Antibody variants against a small CPxCG-related zinc finger protein

The target is the small CPxCG-related zinc finger protein from Halobacteria: MSCPDCGGDLVSFPVPDDLQQLLPGNEPGAGVCRSCLALHPETEPPAAVPDLSDLDGAIPDADGAAVPLVLLVGLLDSLAMHREEITALLERVEREGVDPLLVLDRLDASYGEAAHVDLGRRRRQLEQLL

The starting antibody Fv, numbered sequentially along each chain, is: VH: QVQLQESGPGLVKPSQTLSLTCSFSGFSLSTRGVDVGWIRQPSGKGLEWLAHIESSGFTTYNPSLKSRLTISKDTSKNQVSLKITSVTAADTAVYFCAHTNDDTNSLDYWGQGTLVTVSS VL: DIQMTQSTSSLSASVGDRVTITCRASQSISIWLNWYQQKPGKAVKLLIYYASSLQSGVPSRFSGSGSGTDYTLTISSLQQEDFATYFCQQNLSKPLTFGQGTKLEIK

In silico complex, binder last:
Amino acid sequence: MSCPDCGGDLVSFPVPDDLQQLLPGNEPGAGVCRSCLALHPETEPPAAVPDLSDLDGAIPDADGAAVPLVLLVGLLDSLAMHREEITALLERVEREGVDPLLVLDRLDASYGEAAHVDLGRRRRQLEQLL
Amino acid sequence: QVQLQESGPGLVKPSQTLSLTCSFSGFSLSTRGVDVGWIRQPSGKGLEWLAHIESSGFTTYNPSLKSRLTISKDTSKNQVSLKITSVTAADTAVYFCAHTNDDTNSLDYWGQGTLVTVSS
Amino acid sequence: DIQMTQSTSSLSASVGDRVTITCRASQSISIWLNWYQQKPGKAVKLLIYYASSLQSGVPSRFSGSGSGTDYTLTISSLQQEDFATYFCQQNLSKPLTFGQGTKLEIK
Repeated sequence: MSCPDCGGDLVSFPVPDDLQQLLPGNEPGAGVCRSCLALHPETEPPAAVPDLSDLDGAIPDADGAAVPLVLLVGLLDSLAMHREEITALLERVEREGVDPLLVLDRLDASYGEAAHVDLGRRRRQLEQLL
Repeated sequence: QVQLQESGPGLVKPSQTLSLTCSFSGFSLSTRGVDVGWIRQPSGKGLEWLAHIESSGFTTYNPSLKSRLTISKDTSKNQVSLKITSVTAADTAVYFCAHTNDDTNSLDYWGQGTLVTVSS
Repeated sequence: DIQMTQSTSSLSASVGDRVTITCRASQSISIWLNWYQQKPGKAVKLLIYYASSLQSGVPSRFSGSGSGTDYTLTISSLQQEDFATYFCQQNLSKPLTFGQGTKLEIK
């Protein structure tokens, strides 16, 4: 499946029930682009979460941290529309023992201008909010 | 240069569905970071935010109107559409589309607006 | 919902005046406040974002200030083209909400 934004490969995954309300349409799943990290809603996701750490070494292996982190990175597409959801995802990632701002720095270094949004700028905006 | 232009029916009868189109030039809707919102100004009232669609396809609605609103995009036509079902006189307004700038968290470019009157 | 209040609905001023337009939020909104200018028949124009940052192409006579719940748009020396309606808008949380507007009229 191809990313509608950049043409890269989408990785589809189910979103746990407790995180679905953080998506705008309460979608049961999402697709993340391997090339740009953009997030796209999915109504028919696979049953199991694939290894999301394959996207980049900064993404943890455990689904409990990986899924909320990937959702966070995707929702940075619109800080204006998703600020409350992003805050909840930051807290969830921190609760799993992961430093989300450090991961964003690492993803910015790896993806650079290929990312769906300027991750460095978003990381700085989040730091100012918190 | 980003430019937006609204197009709508002008006059709609109560209980019908209002359909609006925003034509976007200067950028493609398939370009990353191109997000569009709809805002209206009812007669004698201030501005009211209605809906937003992201480049990713995510949609967000004003909760007070969510059950009647549908925002969608057609990237082949470079257009964003808004539908409002079951209209009443309270839906009479000037309707604007606007580009959302994710770096400034603002509605940085607006169309000129299109007046829609709901009348029997 | 966060309510935005512009207590003055209409303001009369002369060219060259210093004009101040105020906006109050029903709760703290930090830097998440924008100012817009609306003229009849024209596209709405963004003036100020992040409470005090000037949008590209906007004349330097416009400035924004404030924090917490109280915000101000200032026009340091009013020009003929500045007669318009001015709206504040918060983007801290959904739904995005606007003040009722302050119409700036020629005296």

Nothing here comes from an assay: all structures and effects on binding are a model's predictions.

Problem: The backbone of H:S56 hydrogen-bonds to H40 (H: and L: mark the antibody's heavy and light chains; target residues have no prefix). What does the replacement H:S56T do?

Solution: It ranks about level with the start, which remains the incumbent, or best design so far. Threonine keeps the bond and rests against H40, but H:S55 loses its hydrogen bond to D77.

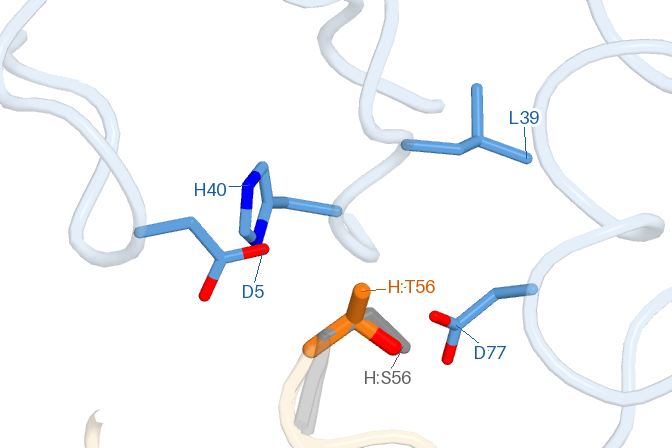
H:S56T near H40 and D77, with the old side chain gray, the new one orange and target residues blue. The close-ups each come from a single predicted structure, whose polar contacts are dashed; only those that persist from model to model count as bonds in the text.

Problem: H:F58 lies against L23, P24, L39 and P41, and L:L96 against M81. How do H:F58M and L:L96Y fare?

Solution: The pair is predicted to be harmless and is not kept. Methionine trades L23 for L75, while tyrosine adds a hydrogen bond to the M81 backbone. Both plausibly preserve the hydrophobic fit.

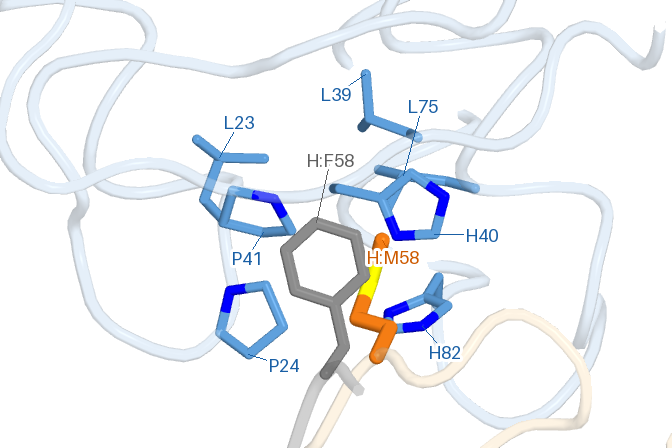
H:F58M among L23, P24, L39, P41 and L75.

Problem: H:E54 touches S78 and hydrogen-bonds to H82, close to the similarly charged D77. L:W32 covers R83 and L129. What about H:E54Q with L:W32Y?

Solution: The ranking hardly moves, so the start stays. Glutamine removes the charge conflict but loses the H82 bond, and tyrosine lets go of L129. Gains and losses may cancel.

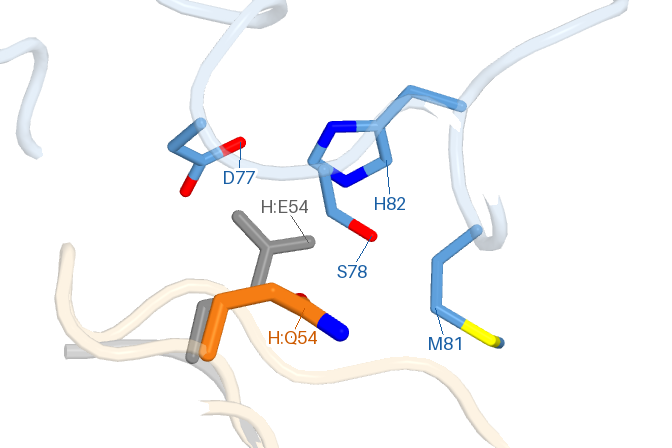
H:E54Q beside D77, S78, M81 and H82.

Problem: Suppose H:E54Q, next to D77, comes with H:F58R, replacing the ring that meets L23, P24, L39 and P41. What follows?

Solution: This variant ranks worse. Glutamine hydrogen-bonds to D77 and H82, and arginine forms a salt bridge with D77, but keeps only P24 of the ring's partners. Uncovering that hydrophobic patch is the likely cost.

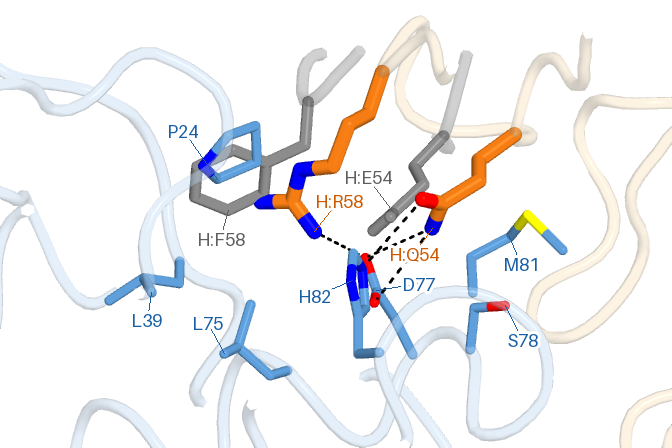
H:F58R and H:E54Q with P24, L39, D77 and H82.

Problem: H:N105 touches A80 and hydrogen-bonds to its backbone. Does H:N105Y change anything?

Solution: It scores about even with the incumbent and is set aside. The ring lies on L79 and A80, perhaps making up for the lost hydrogen bond.

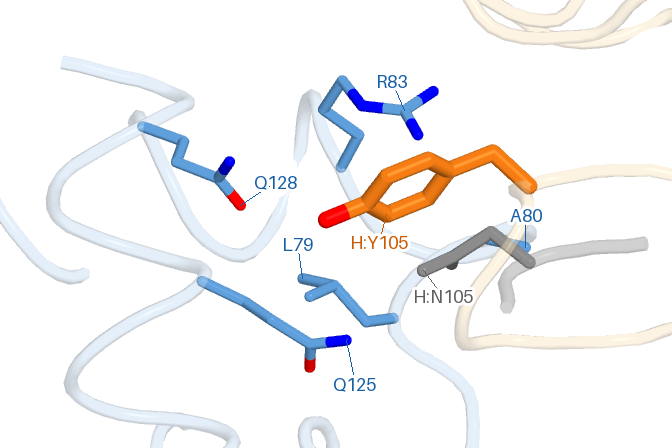
H:N105Y near L79 and A80.

Problem: H:T60 only grazes P24, M81 and H82, the L:N91 backbone bonds to R83, and L:L96 meets M81. How does the combination of H:T60Y, L:N91E and L:L96W compare?

Solution: It is inferior by the score. Tyrosine reaches P24 and M81 and bonds to H82, and tryptophan stays on M81, but L:E91 loses the R83 bond. This round cannot single out a cause.

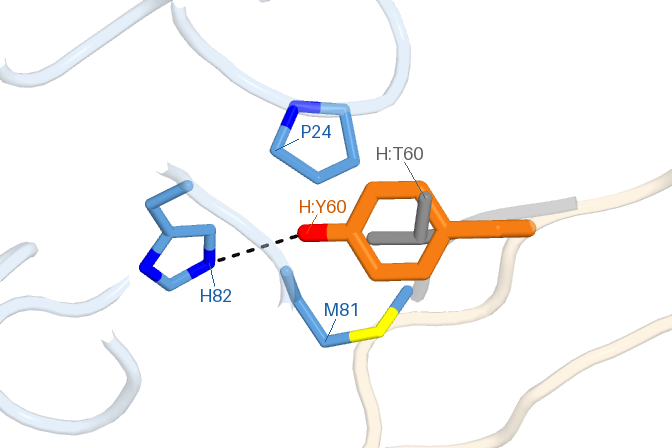
H:T60Y facing P24, M81 and H82.

Problem: What if H:T60Y, at the fringe of P24, M81 and H82, is paired with H:S56T, beside H40?

Solution: The pair is predicted to diminish binding, although tyrosine presses against those neighbors and threonine holds H40. Since H:S56T alone is neutral, suspicion falls on H:T60Y. The ring may crowd H:E54, which loses its packing against S78 in both rounds with this tyrosine.

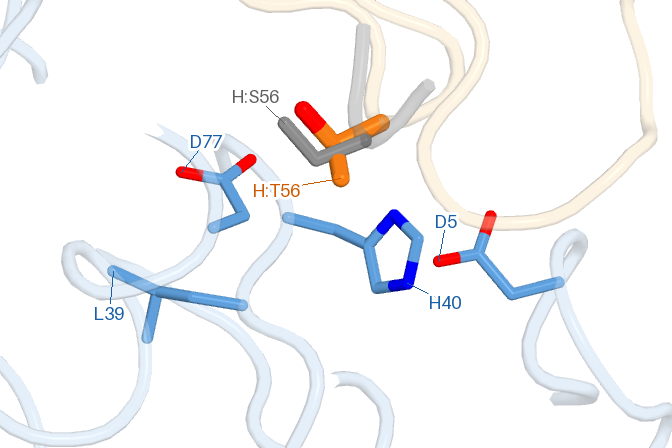
H:S56T with D5, L39, H40 and D77.

Problem: H:E54 bonds to H82, H:D102 touches S78 and forms a salt bridge with R122, and L:N91 bonds to R83. What comes of H:E54N, H:D102W and L:N91D?

Solution: The variant ranks far worse. The model cannot place it reliably on the target, so no contacts are available to explain the drop.

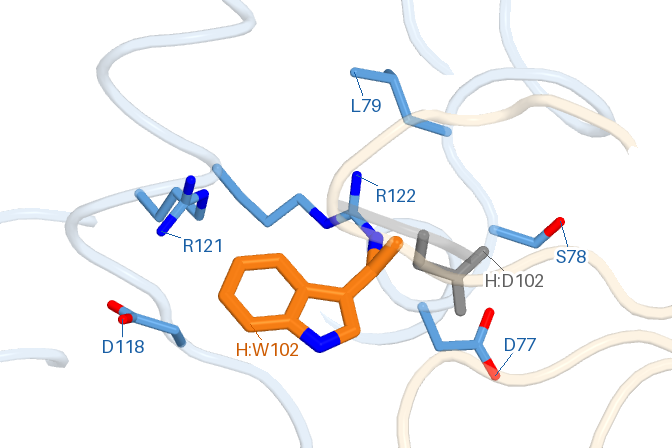
H:D102W with D77, S78, R121 and R122.

Problem: H:D103 forms salt bridges with R121 and R122, while H:E54 contacts S78 and H82. Where do H:D103Y and H:E54N land?

Solution: Together they score below the incumbent. Asparagine bonds to D77 and H82, and tyrosine leans on R121, but the H:D103 salt bridges vanish, as does the bond from L:N91 to R83. Either replacement could be responsible.

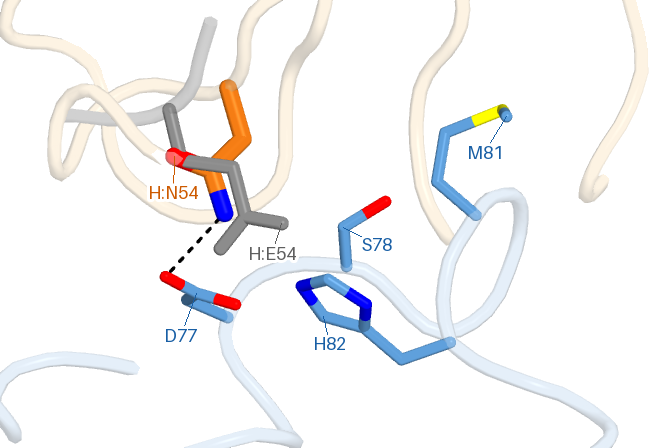
H:E54N next to D77, S78 and H82.

Problem: H:N105 contacts A80, and L:L92 reaches R83 through a backbone hydrogen bond. What is the effect of H:N105I with L:L92D?

Solution: The pair ranks better and becomes the incumbent. Isoleucine nestles against nonpolar L79 and A80, while aspartate keeps the backbone bond and adds a salt bridge to R83. Both suit their surroundings, though neither is tested alone.

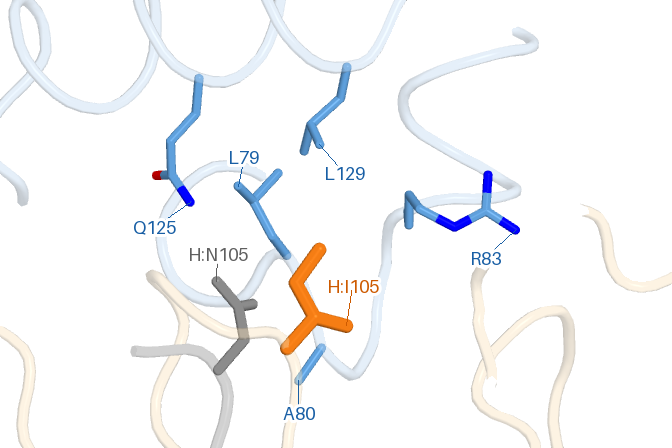
H:N105I near L79, A80 and R83.

Problem: H:D102 now bonds to S78, L79, A80 and Q125 and pairs with R122. L:W32 covers R83 and L129, and L:S93 brushes E84. How do H:D102T, L:W32Y and L:S93R perform?

Solution: They rank about the same and are dropped. Threonine makes only a backbone bond to R122, tyrosine keeps the old partners, and arginine lies against E84. The H:D102 salt bridge seems dispensable in this combination.

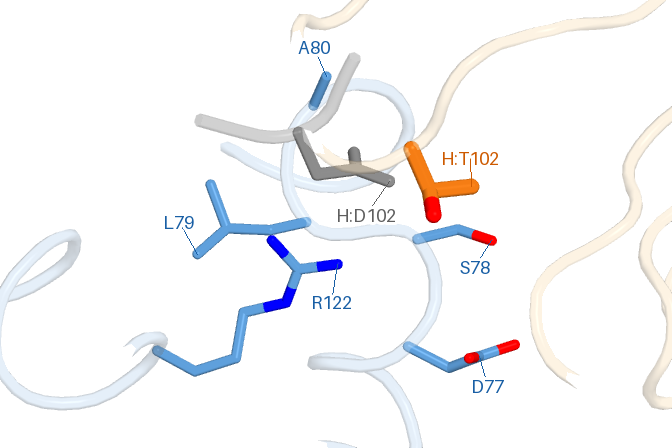
H:D102T among S78, L79, A80 and R122.

Problem: What does L:W32Y do alone, where tryptophan rests on R83 and L129?

Solution: It is predicted to be harmless, and the incumbent stands. Tyrosine touches the same residues, suggesting that either ring serves.

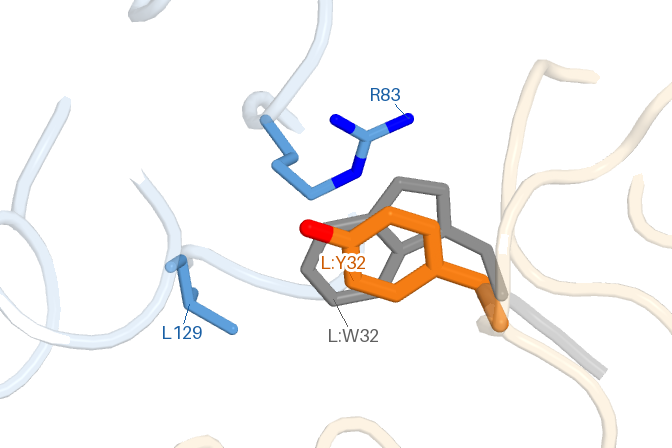
L:W32Y beside R83 and L129.

Problem: H:E54 sits against D77 and S78 and bonds to H82. H:F58 touches P24, P41, L75 and H82, and H:I105 touches L79 and A80. What happens with H:E54S, H:F58W and the reversion H:I105N?

Solution: The set is predicted to boost binding and is carried forward. Serine swaps repulsion from D77 for a hydrogen bond. Tryptophan extends the packing to L23, L39 and H40 and bonds to the L39 backbone, while asparagine keeps A80. Charge relief and broader packing are plausible causes, but cannot be separated.

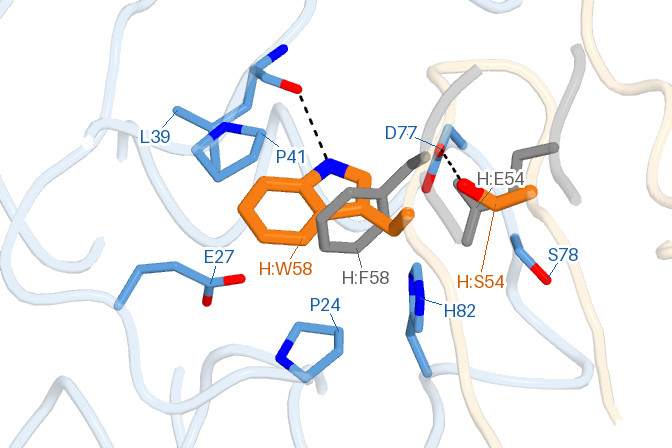
H:F58W and H:E54S with P24, L39, P41, D77 and H82.

Problem: L:W32 meets R83 and L129, and the L:N91 backbone bonds to R83. Do L:W32Y and L:N91T shift the ranking?

Solution: Hardly, and neither is kept. Tyrosine retains only R83, and threonine loses the hydrogen bond, so those lost contacts appear to matter little here.

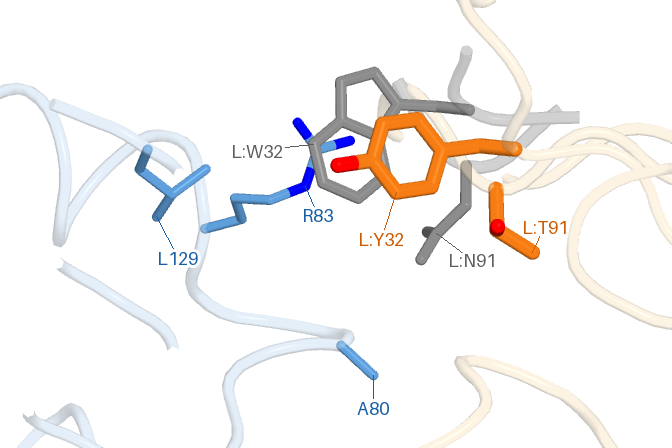
L:W32Y and L:N91T around A80, R83 and L129.

Problem: H:W58 spans L23, P24, L39, H40, P41, L75 and H82. How does H:W58Y compare?

Solution: It is predicted to be harmful. Tyrosine still bonds to the L39 backbone but gives up L23 and H40, and nearby H:S55 and H:S56 lose hydrogen bonds. The larger ring probably fills this surface better.

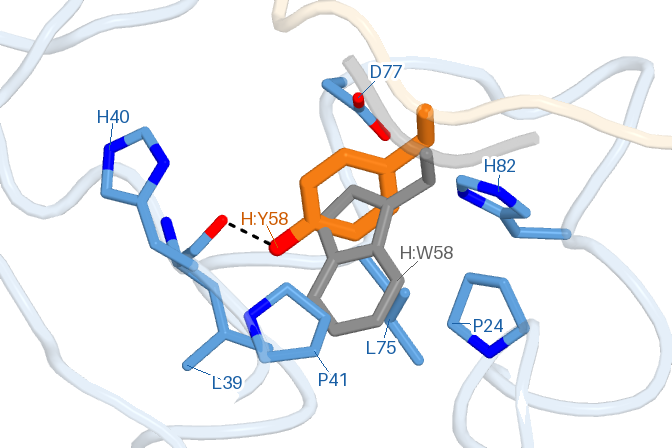
H:W58Y among P24, L39, H40, P41 and L75.

Problem: In the incumbent, H:D103 forms a salt bridge with R121 and a hydrogen bond with Q125. What does H:D103Y do by itself?

Solution: It is superior by the score and is kept. Tyrosine lies against R121 and hydrogen-bonds to it, while H:D102 takes over the salt bridge. That handover may explain the gain. The earlier setback with this replacement could reflect its partner, H:E54N, or the different background.

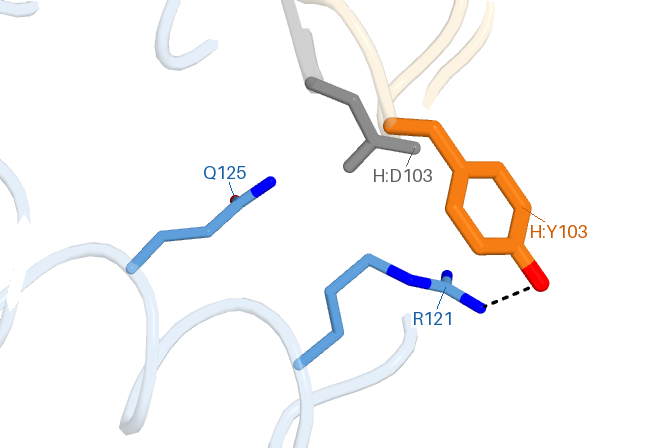
H:D103Y beside R121 and Q125.

The best design carries H:E54S, H:F58W, H:D103Y and L:L92D, and ranks far better than the start: VH: QVQLQESGPGLVKPSQTLSLTCSFSGFSLSTRGVDVGWIRQPSGKGLEWLAHISSSGWTTYNPSLKSRLTISKDTSKNQVSLKITSVTAADTAVYFCAHTNDYTNSLDYWGQGTLVTVSS VL: DIQMTQSTSSLSASVGDRVTITCRASQSISIWLNWYQQKPGKAVKLLIYYASSLQSGVPSRFSGSGSGTDYTLTISSLQQEDFATYFCQQNDSKPLTFGQGTKLEIK

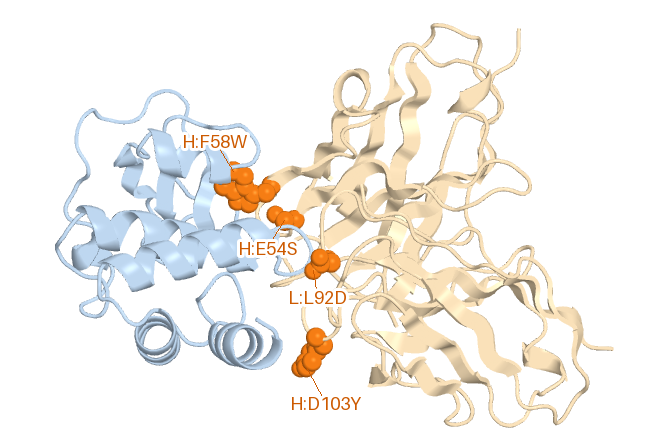
The final complex, with the target pale blue, the antibody pale orange and side chains that differ from the start as orange spheres.

The predictions favor a broad aromatic, preferably tryptophan, at H:58 over the patch around P24, L39, P41 and L75. They also favor tyrosine at H:103 against R121, with H:D102 alongside to supply a negative charge. A small, uncharged hydrogen-bonding residue at H:54 beside D77 and an acid at L:92 facing R83 belong to improved designs, though only tested in combinations. Around these, H:R32 binds the target backbone near E113, H:H52 and L:L96 rest on M81, and L:K94 pairs with E85.

There is latitude at L:32, which takes tryptophan or tyrosine, and at H:105, which takes polar or hydrophobic side chains. The predictions argue against tyrosine in place of H:W58 and, less directly, against arginine there, tyrosine at H:60, and the combination of H:E54N, H:D102W and L:N91D.